A loop serine stood out on the target, the bacterial HopJ type III effector protein: both its backbone and its side chain were hydrogen-bonded to a light-chain aspartate of the starting antibody Fv. All structures and binding effects described here were inferred by computation, not observed in experiments.

Target sequence: MTAETKDLTAFLTHINRALTEVEFEQTMAVIEHNYDYTPTAFKNGDTENEAGTNAGSCKIFAFAQLNNLSESTTLALFGKYYREDVLGNPEGDDHANIRNFIEYGWNGIKFDGQALTAKA

Starting Fv: VH: EVQLVQSGAEVKKPGASVKVSCKASGYTFTFYQMHWVRQAPGQGLEWIGGIRRKSGITYYRRKFQGRVTMTADTSTSTVYMELSSLRSEDTAVYYCARLGLLGLLPEDGFDYWGQGTLVTVSS VL: DVQVTQSPSSLSASVGDRVTITCRSSQSLLGNDGINFLSWYLHKPGKAPQLLIYDASRRASGVPDRFSGSGSGTDFTLTISSLQPEDFATYYCLQSQEYPFTFGQGTKVEIK

Numbering is sequential along each chain, not by an antibody scheme. Initially, the heavy chain covered target Leu87, Pro90 and Ile102 through Tyr104 and reached Glu71 and Ser72, while the light chain lay around target Asn16, Ser70 and Thr73. Each variant was made from, and compared with, the best design so far, called the template.

## Variant 1

Heavy-chain Thr30→His was predicted to be tolerated. The threonine in CDR-H1 had only grazed target Ile102 and Glu103, whereas histidine rested against target Pro90 and hydrogen-bonded to its backbone. The added contacts brought no clear benefit, and the swap was not kept.

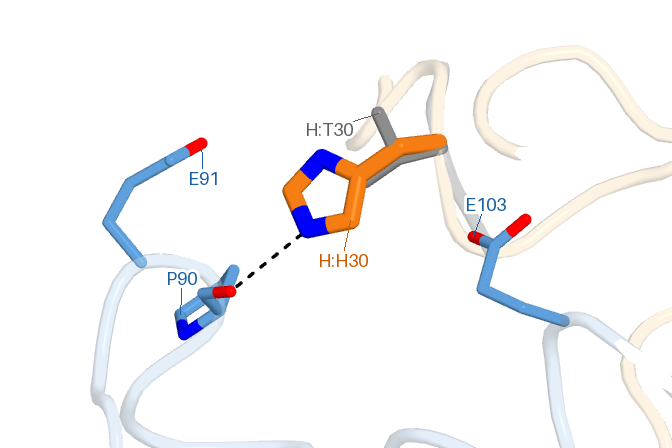
Heavy-chain Thr30→His, with the old side chain in gray, the new one in orange, and target Pro90, Glu91 and Glu103 in blue. The close-ups each come from a single predicted structure, whose polar contacts are dashed; the text follows the consensus of the predictions, so the two can differ.

## Variant 2

Heavy-chain Leu105→Trp with light-chain Asp33→Phe gave a large predicted loss. No reliable pose emerged. The leucine had lacked steady contact, but the aspartate had hydrogen-bonded to target Ser70 and Thr73, which a phenyl ring cannot do. That was a plausible cause, although the bulky tryptophan could have contributed.

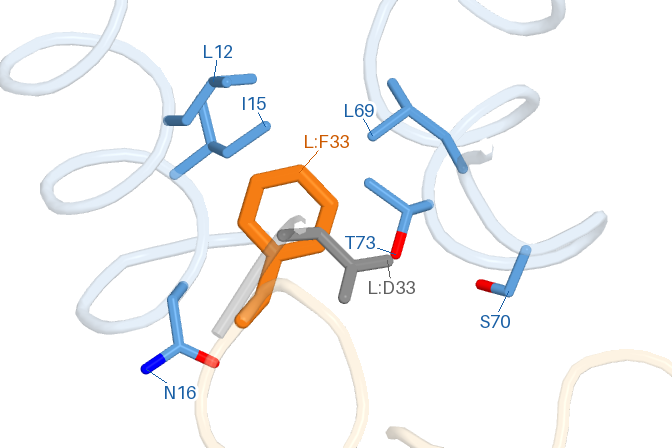
Light-chain Asp33→Phe near target Asn16, Leu69, Ser70 and Thr73.

## Variant 3

Heavy-chain Leu104→Phe left the modelled interaction essentially unchanged. The ring preserved this CDR-H3 position's contact with target Leu87 and also reached Thr20. There seemed to be room for a larger hydrophobic group but no reward, so leucine stayed.

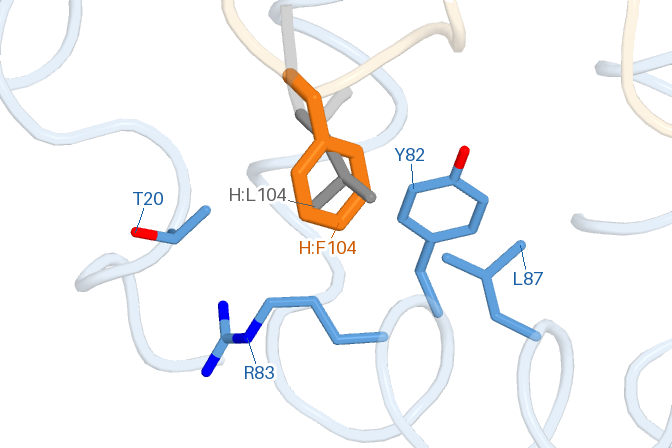
Heavy-chain Leu104→Phe among target Thr20, Tyr82, Arg83 and Leu87.

## Variant 4

Together, heavy-chain Arg52→His and Leu102→Trp were predicted to be severely damaging. The Fv could not be placed with confidence. Arginine had formed a salt bridge with target Glu71 and bonded to the Ile102 backbone, while leucine had nestled against target Ser72 and Leu75. The shorter, mostly neutral histidine probably could not sustain the bridge, and tryptophan may have been too large, but neither was tested alone.

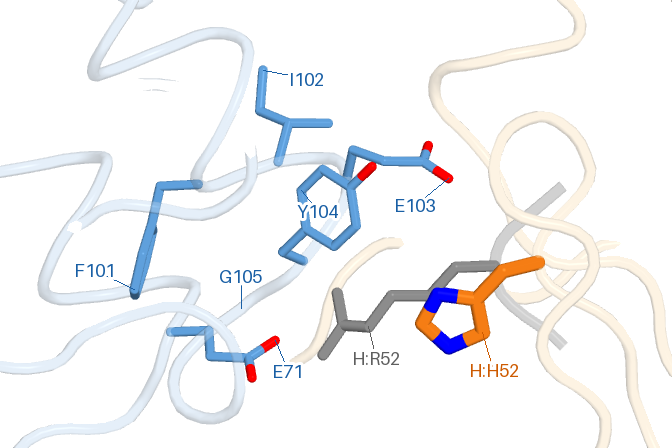
Heavy-chain Arg52→His with target Glu71, Ile102, Glu103 and Tyr104.

## Variant 5

With light-chain Gly31→Leu and Ile35→Asn, the modelled interaction got stronger. Both CDR-L1 positions now engaged target Ser70: leucine supplied packing where glycine had made no steady contact, and asparagine replaced isoleucine's glancing touch with a hydrogen bond. Nearby, light-chain Asn32 and Asp33 gained packing against target Asn67 and Leu69, respectively, though heavy-chain Ser55 lost its contact with target Tyr104. A closer fit around the target loop was the likely reason, and the pair entered the template.

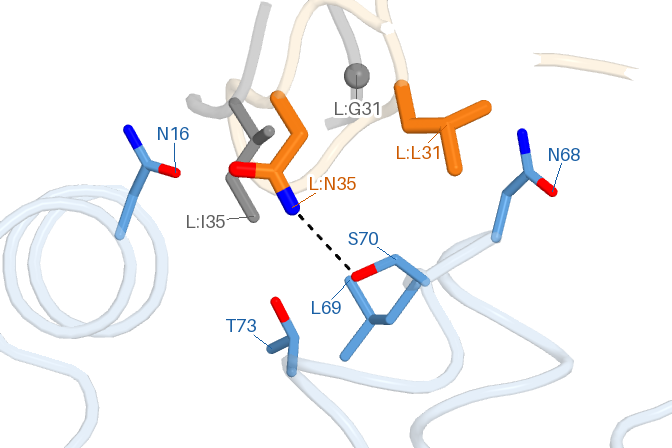
Light-chain Gly31→Leu and Ile35→Asn around target Asn16, Asn68, Leu69, Ser70 and Thr73.

## Variant 6

Light-chain Phe37→Leu and Arg58→Ala made the modelled interaction much weaker. Phenylalanine had leaned on target Ser70, and the CDR-L2 arginine had bonded to the backbone of target Asn16. Neither smaller replacement held a contact, presumably for lack of reach. Hydrogen bonds from light-chain Asn35 to target Ser70 and from the heavy-chain Leu105 backbone to target Ser72 also disappeared.

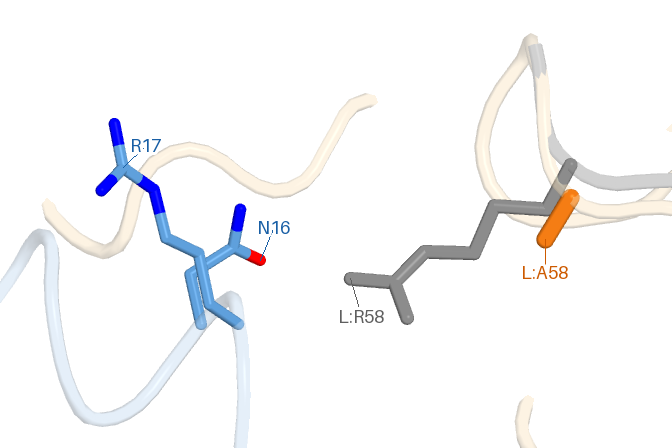
Light-chain Arg58→Ala beside target Asn16 and Arg17.

## Variant 7

Pairing heavy-chain Gly103→Tyr with light-chain Asp33→Gln brought a large predicted loss and no dependable pose. The glycine backbone had bonded to target Ser72, a close approach that tyrosine may have blocked. Glutamine, longer than aspartate and uncharged, may equally have upset the bonds to target Ser70 and Thr73.

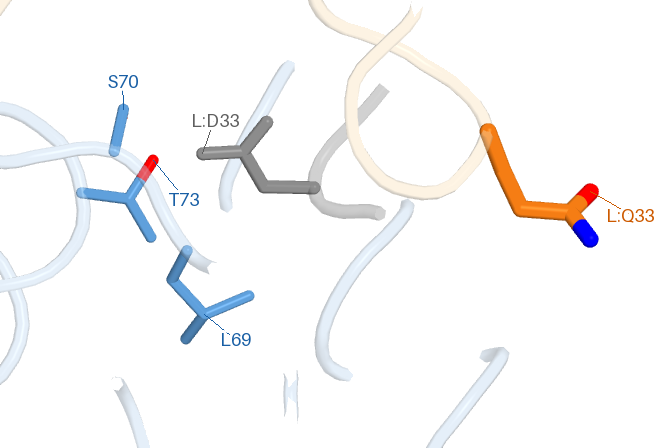
Light-chain Asp33→Gln, laid onto the template's pose, with target Leu69, Ser70 and Thr73.

## Variant 8

Heavy-chain Thr30→Asn and Gly103→Asn were predicted to be damaging in combination. Heavy-chain position 30 still only brushed target Glu103, while position 103 traded its backbone bond to target Ser72 for faint contact with Thr20. Heavy-chain Leu102 lost its backbone bond to target Tyr82, and heavy-chain Leu104 moved from target Leu87 to Thr20 and Tyr82. This suggested that a side chain in place of the glycine had displaced CDR-H3.

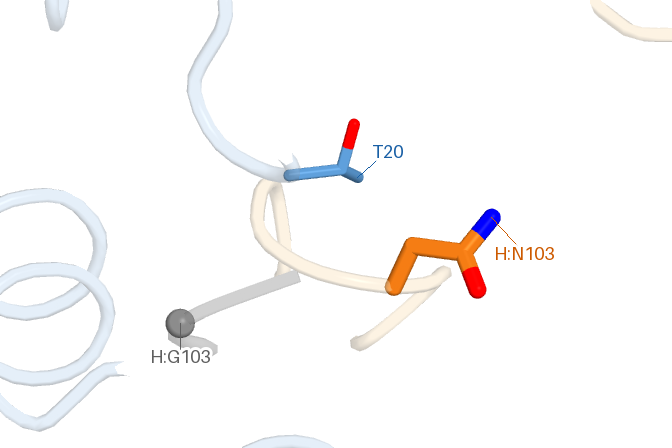
Heavy-chain Gly103→Asn near target Thr20, with the old binder laid onto the new pose.

## Variant 9

Light-chain Leu29→Val was predicted to be neutral. Neither side chain made lasting contact with the target, and the template kept its leucine.

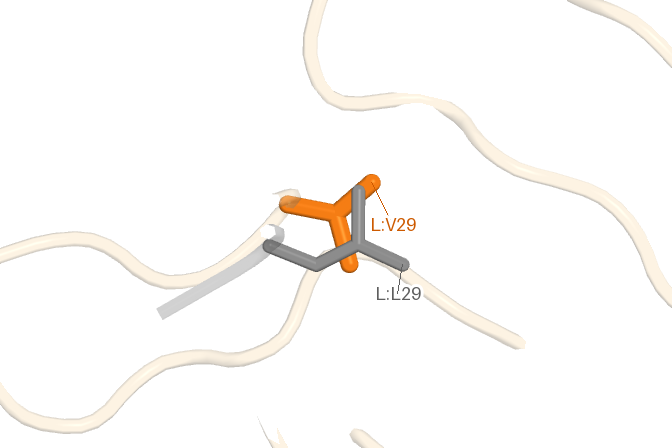
Light-chain Leu29→Val, with no target residue close enough to draw.

## Variant 10

Light-chain Asn32→Gly produced a predicted gain. Asparagine had touched target Asn67 and bonded to its backbone; glycine instead bonded backbone to backbone with target Asn68. Light-chain Asn35 and the Asp33 backbone gained hydrogen bonds to target Asn16, while heavy-chain Leu104 lost packing against target Arg83. Glycine's flexibility perhaps let CDR-L1 settle more snugly, and the swap was carried forward.

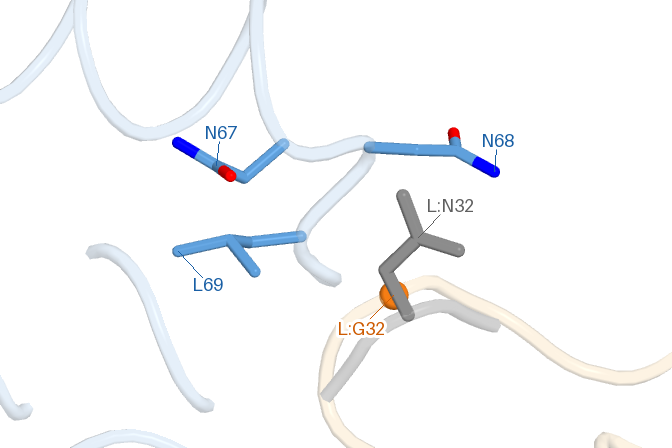
Light-chain Asn32→Gly alongside target Asn67, Asn68 and Leu69.

## Variant 11

Heavy-chain Leu101→Ser plus light-chain Gly34→Gln was predicted to be highly damaging, leaving the pose uncertain. The original residues had merely skimmed target Tyr82 and Asn16, respectively, so lost contacts did not explain the result.

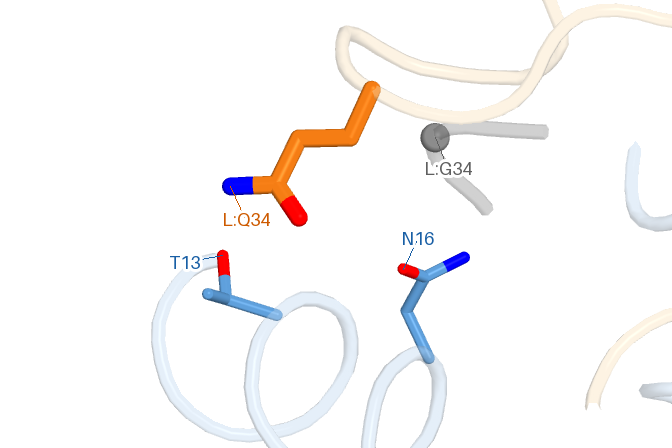
Light-chain Gly34→Gln, laid onto the template's pose, near target Thr13 and Asn16.

## Variant 12

After heavy-chain Phe31→Thr and Gly103→Gln, the modelled interaction got weaker. Phenylalanine had covered the hydrophobic patch of target Val86, Leu87, Pro90 and Ile102; the small, polar threonine scarcely reached Leu87. Glutamine gave up the glycine's bond to target Ser72, and CDR-H3 shifted again, losing contacts with target Leu75, Tyr82 and Leu87 while gaining packing against Ser72 and Thr20. Either swap could have been responsible.

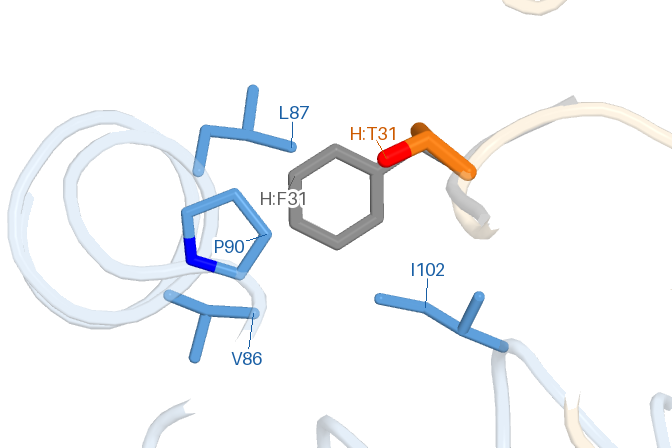
Heavy-chain Phe31→Thr with target Val86, Leu87, Pro90 and Ile102.

## Variant 13

Heavy-chain Leu101→Gly and Leu104→Val were predicted to be tolerated, without enough change to replace the template. Valine lay against target Thr20 instead of Leu87, and heavy-chain Leu102 left target Leu75. The new glycine made a backbone bond to target Ser72 as heavy-chain Gly103 lost its own, a possibly even exchange.

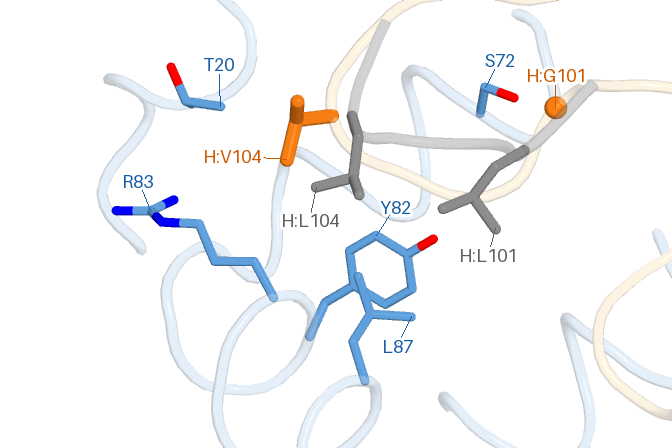
Heavy-chain Leu101→Gly and Leu104→Val among target Thr20, Ser72, Tyr82, Arg83 and Leu87.

## Variant 14

Light-chain Gly34→Gln on its own caused a large predicted loss, with no trustworthy pose. This swap was therefore enough to account for variant 11. Since the glycine had hardly touched target Asn16, its value probably lay in its small size or the loop shape it allowed.

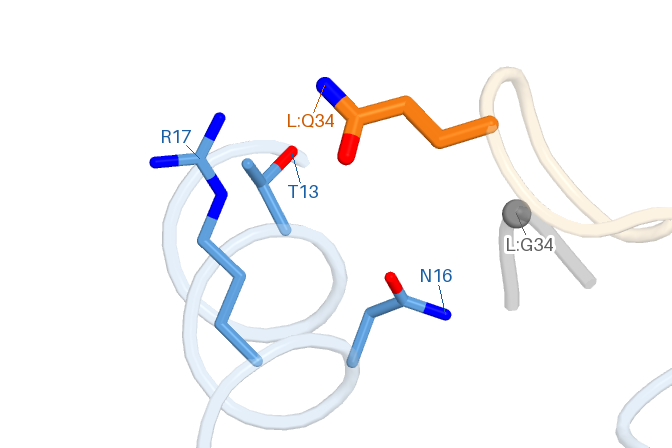
Light-chain Gly34→Gln, laid onto the template's pose, with target Thr13, Asn16 and Arg17.

## Variant 15

Heavy-chain Arg53→Pro with Leu102→Val was predicted to be advantageous. Neither arginine nor proline held a target contact, and valine gave up leucine's packing against target Ser72 and Leu75 and its backbone bond to Tyr82. In CDR-H2, however, heavy-chain Lys54 gained a salt bridge to target Glu103, although heavy-chain Ser55 lost a backbone bond to that glutamate. Heavy-chain Arg52 shifted its packing from target Glu103 to Tyr104. Proline may have favorably reshaped this loop, but the swaps were not separated, and both were kept.

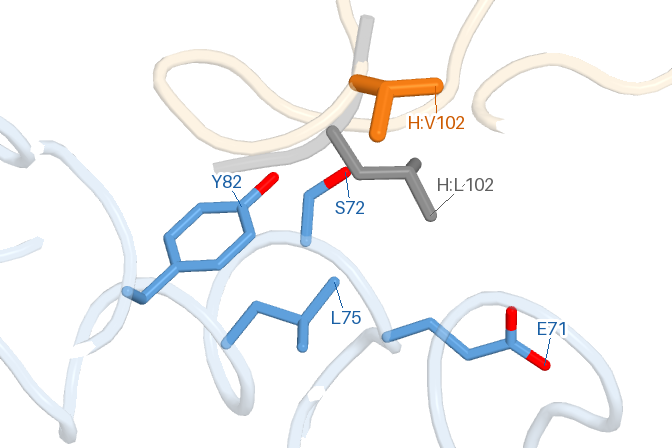
Heavy-chain Leu102→Val near target Glu71, Ser72, Leu75 and Tyr82.

## The resulting design

Variant 15 was the best overall, with a large predicted gain over the start and a confidently modelled interface. It carried light-chain Gly31→Leu, Asn32→Gly and Ile35→Asn, and heavy-chain Arg53→Pro and Leu102→Val.

Final Fv: VH: EVQLVQSGAEVKKPGASVKVSCKASGYTFTFYQMHWVRQAPGQGLEWIGGIRPKSGITYYRRKFQGRVTMTADTSTSTVYMELSSLRSEDTAVYYCARLGLVGLLPEDGFDYWGQGTLVTVSS VL: DVQVTQSPSSLSASVGDRVTITCRSSQSLLLGDGNNFLSWYLHKPGKAPQLLIYDASRRASGVPDRFSGSGSGTDFTLTISSLQPEDFATYYCLQSQEYPFTFGQGTKVEIK

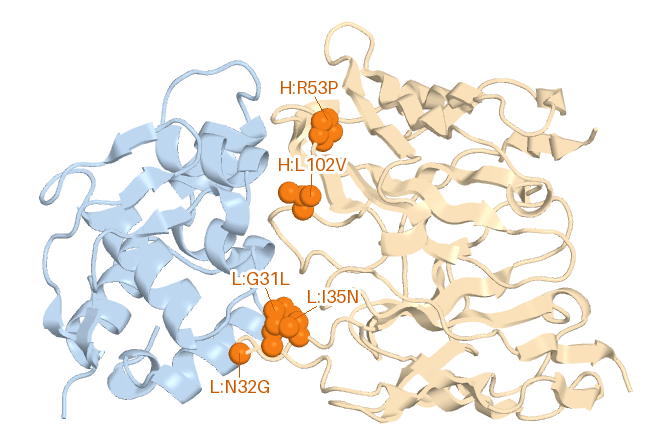
The final complex, with the target in pale blue, the binder in pale orange and side chains that differ from the start as orange spheres.

On the light chain, the predictions favored a close, largely polar fit around target Asn16 and Asn68 through Thr73. Light-chain Asp33, Asn35 and Arg58 supplied hydrogen bonds, Leu31 and Phe37 supplied packing, and single swaps supported glycine at positions 32 and 34.

On the heavy chain, where the evidence came mostly from paired swaps, they favored aromatic Phe31 over the hydrophobic patch, glycine at 103, Pro53 together with Val102, and positive Arg52 and Lys54 facing target Glu71 and Glu103. Heavy-chain position 104 accepted hydrophobic residues of several sizes. The predictions argued against adding side chains at light-chain Gly34 or heavy-chain Gly103, replacing light-chain Asp33, or shortening the aromatics and arginines that reached the target.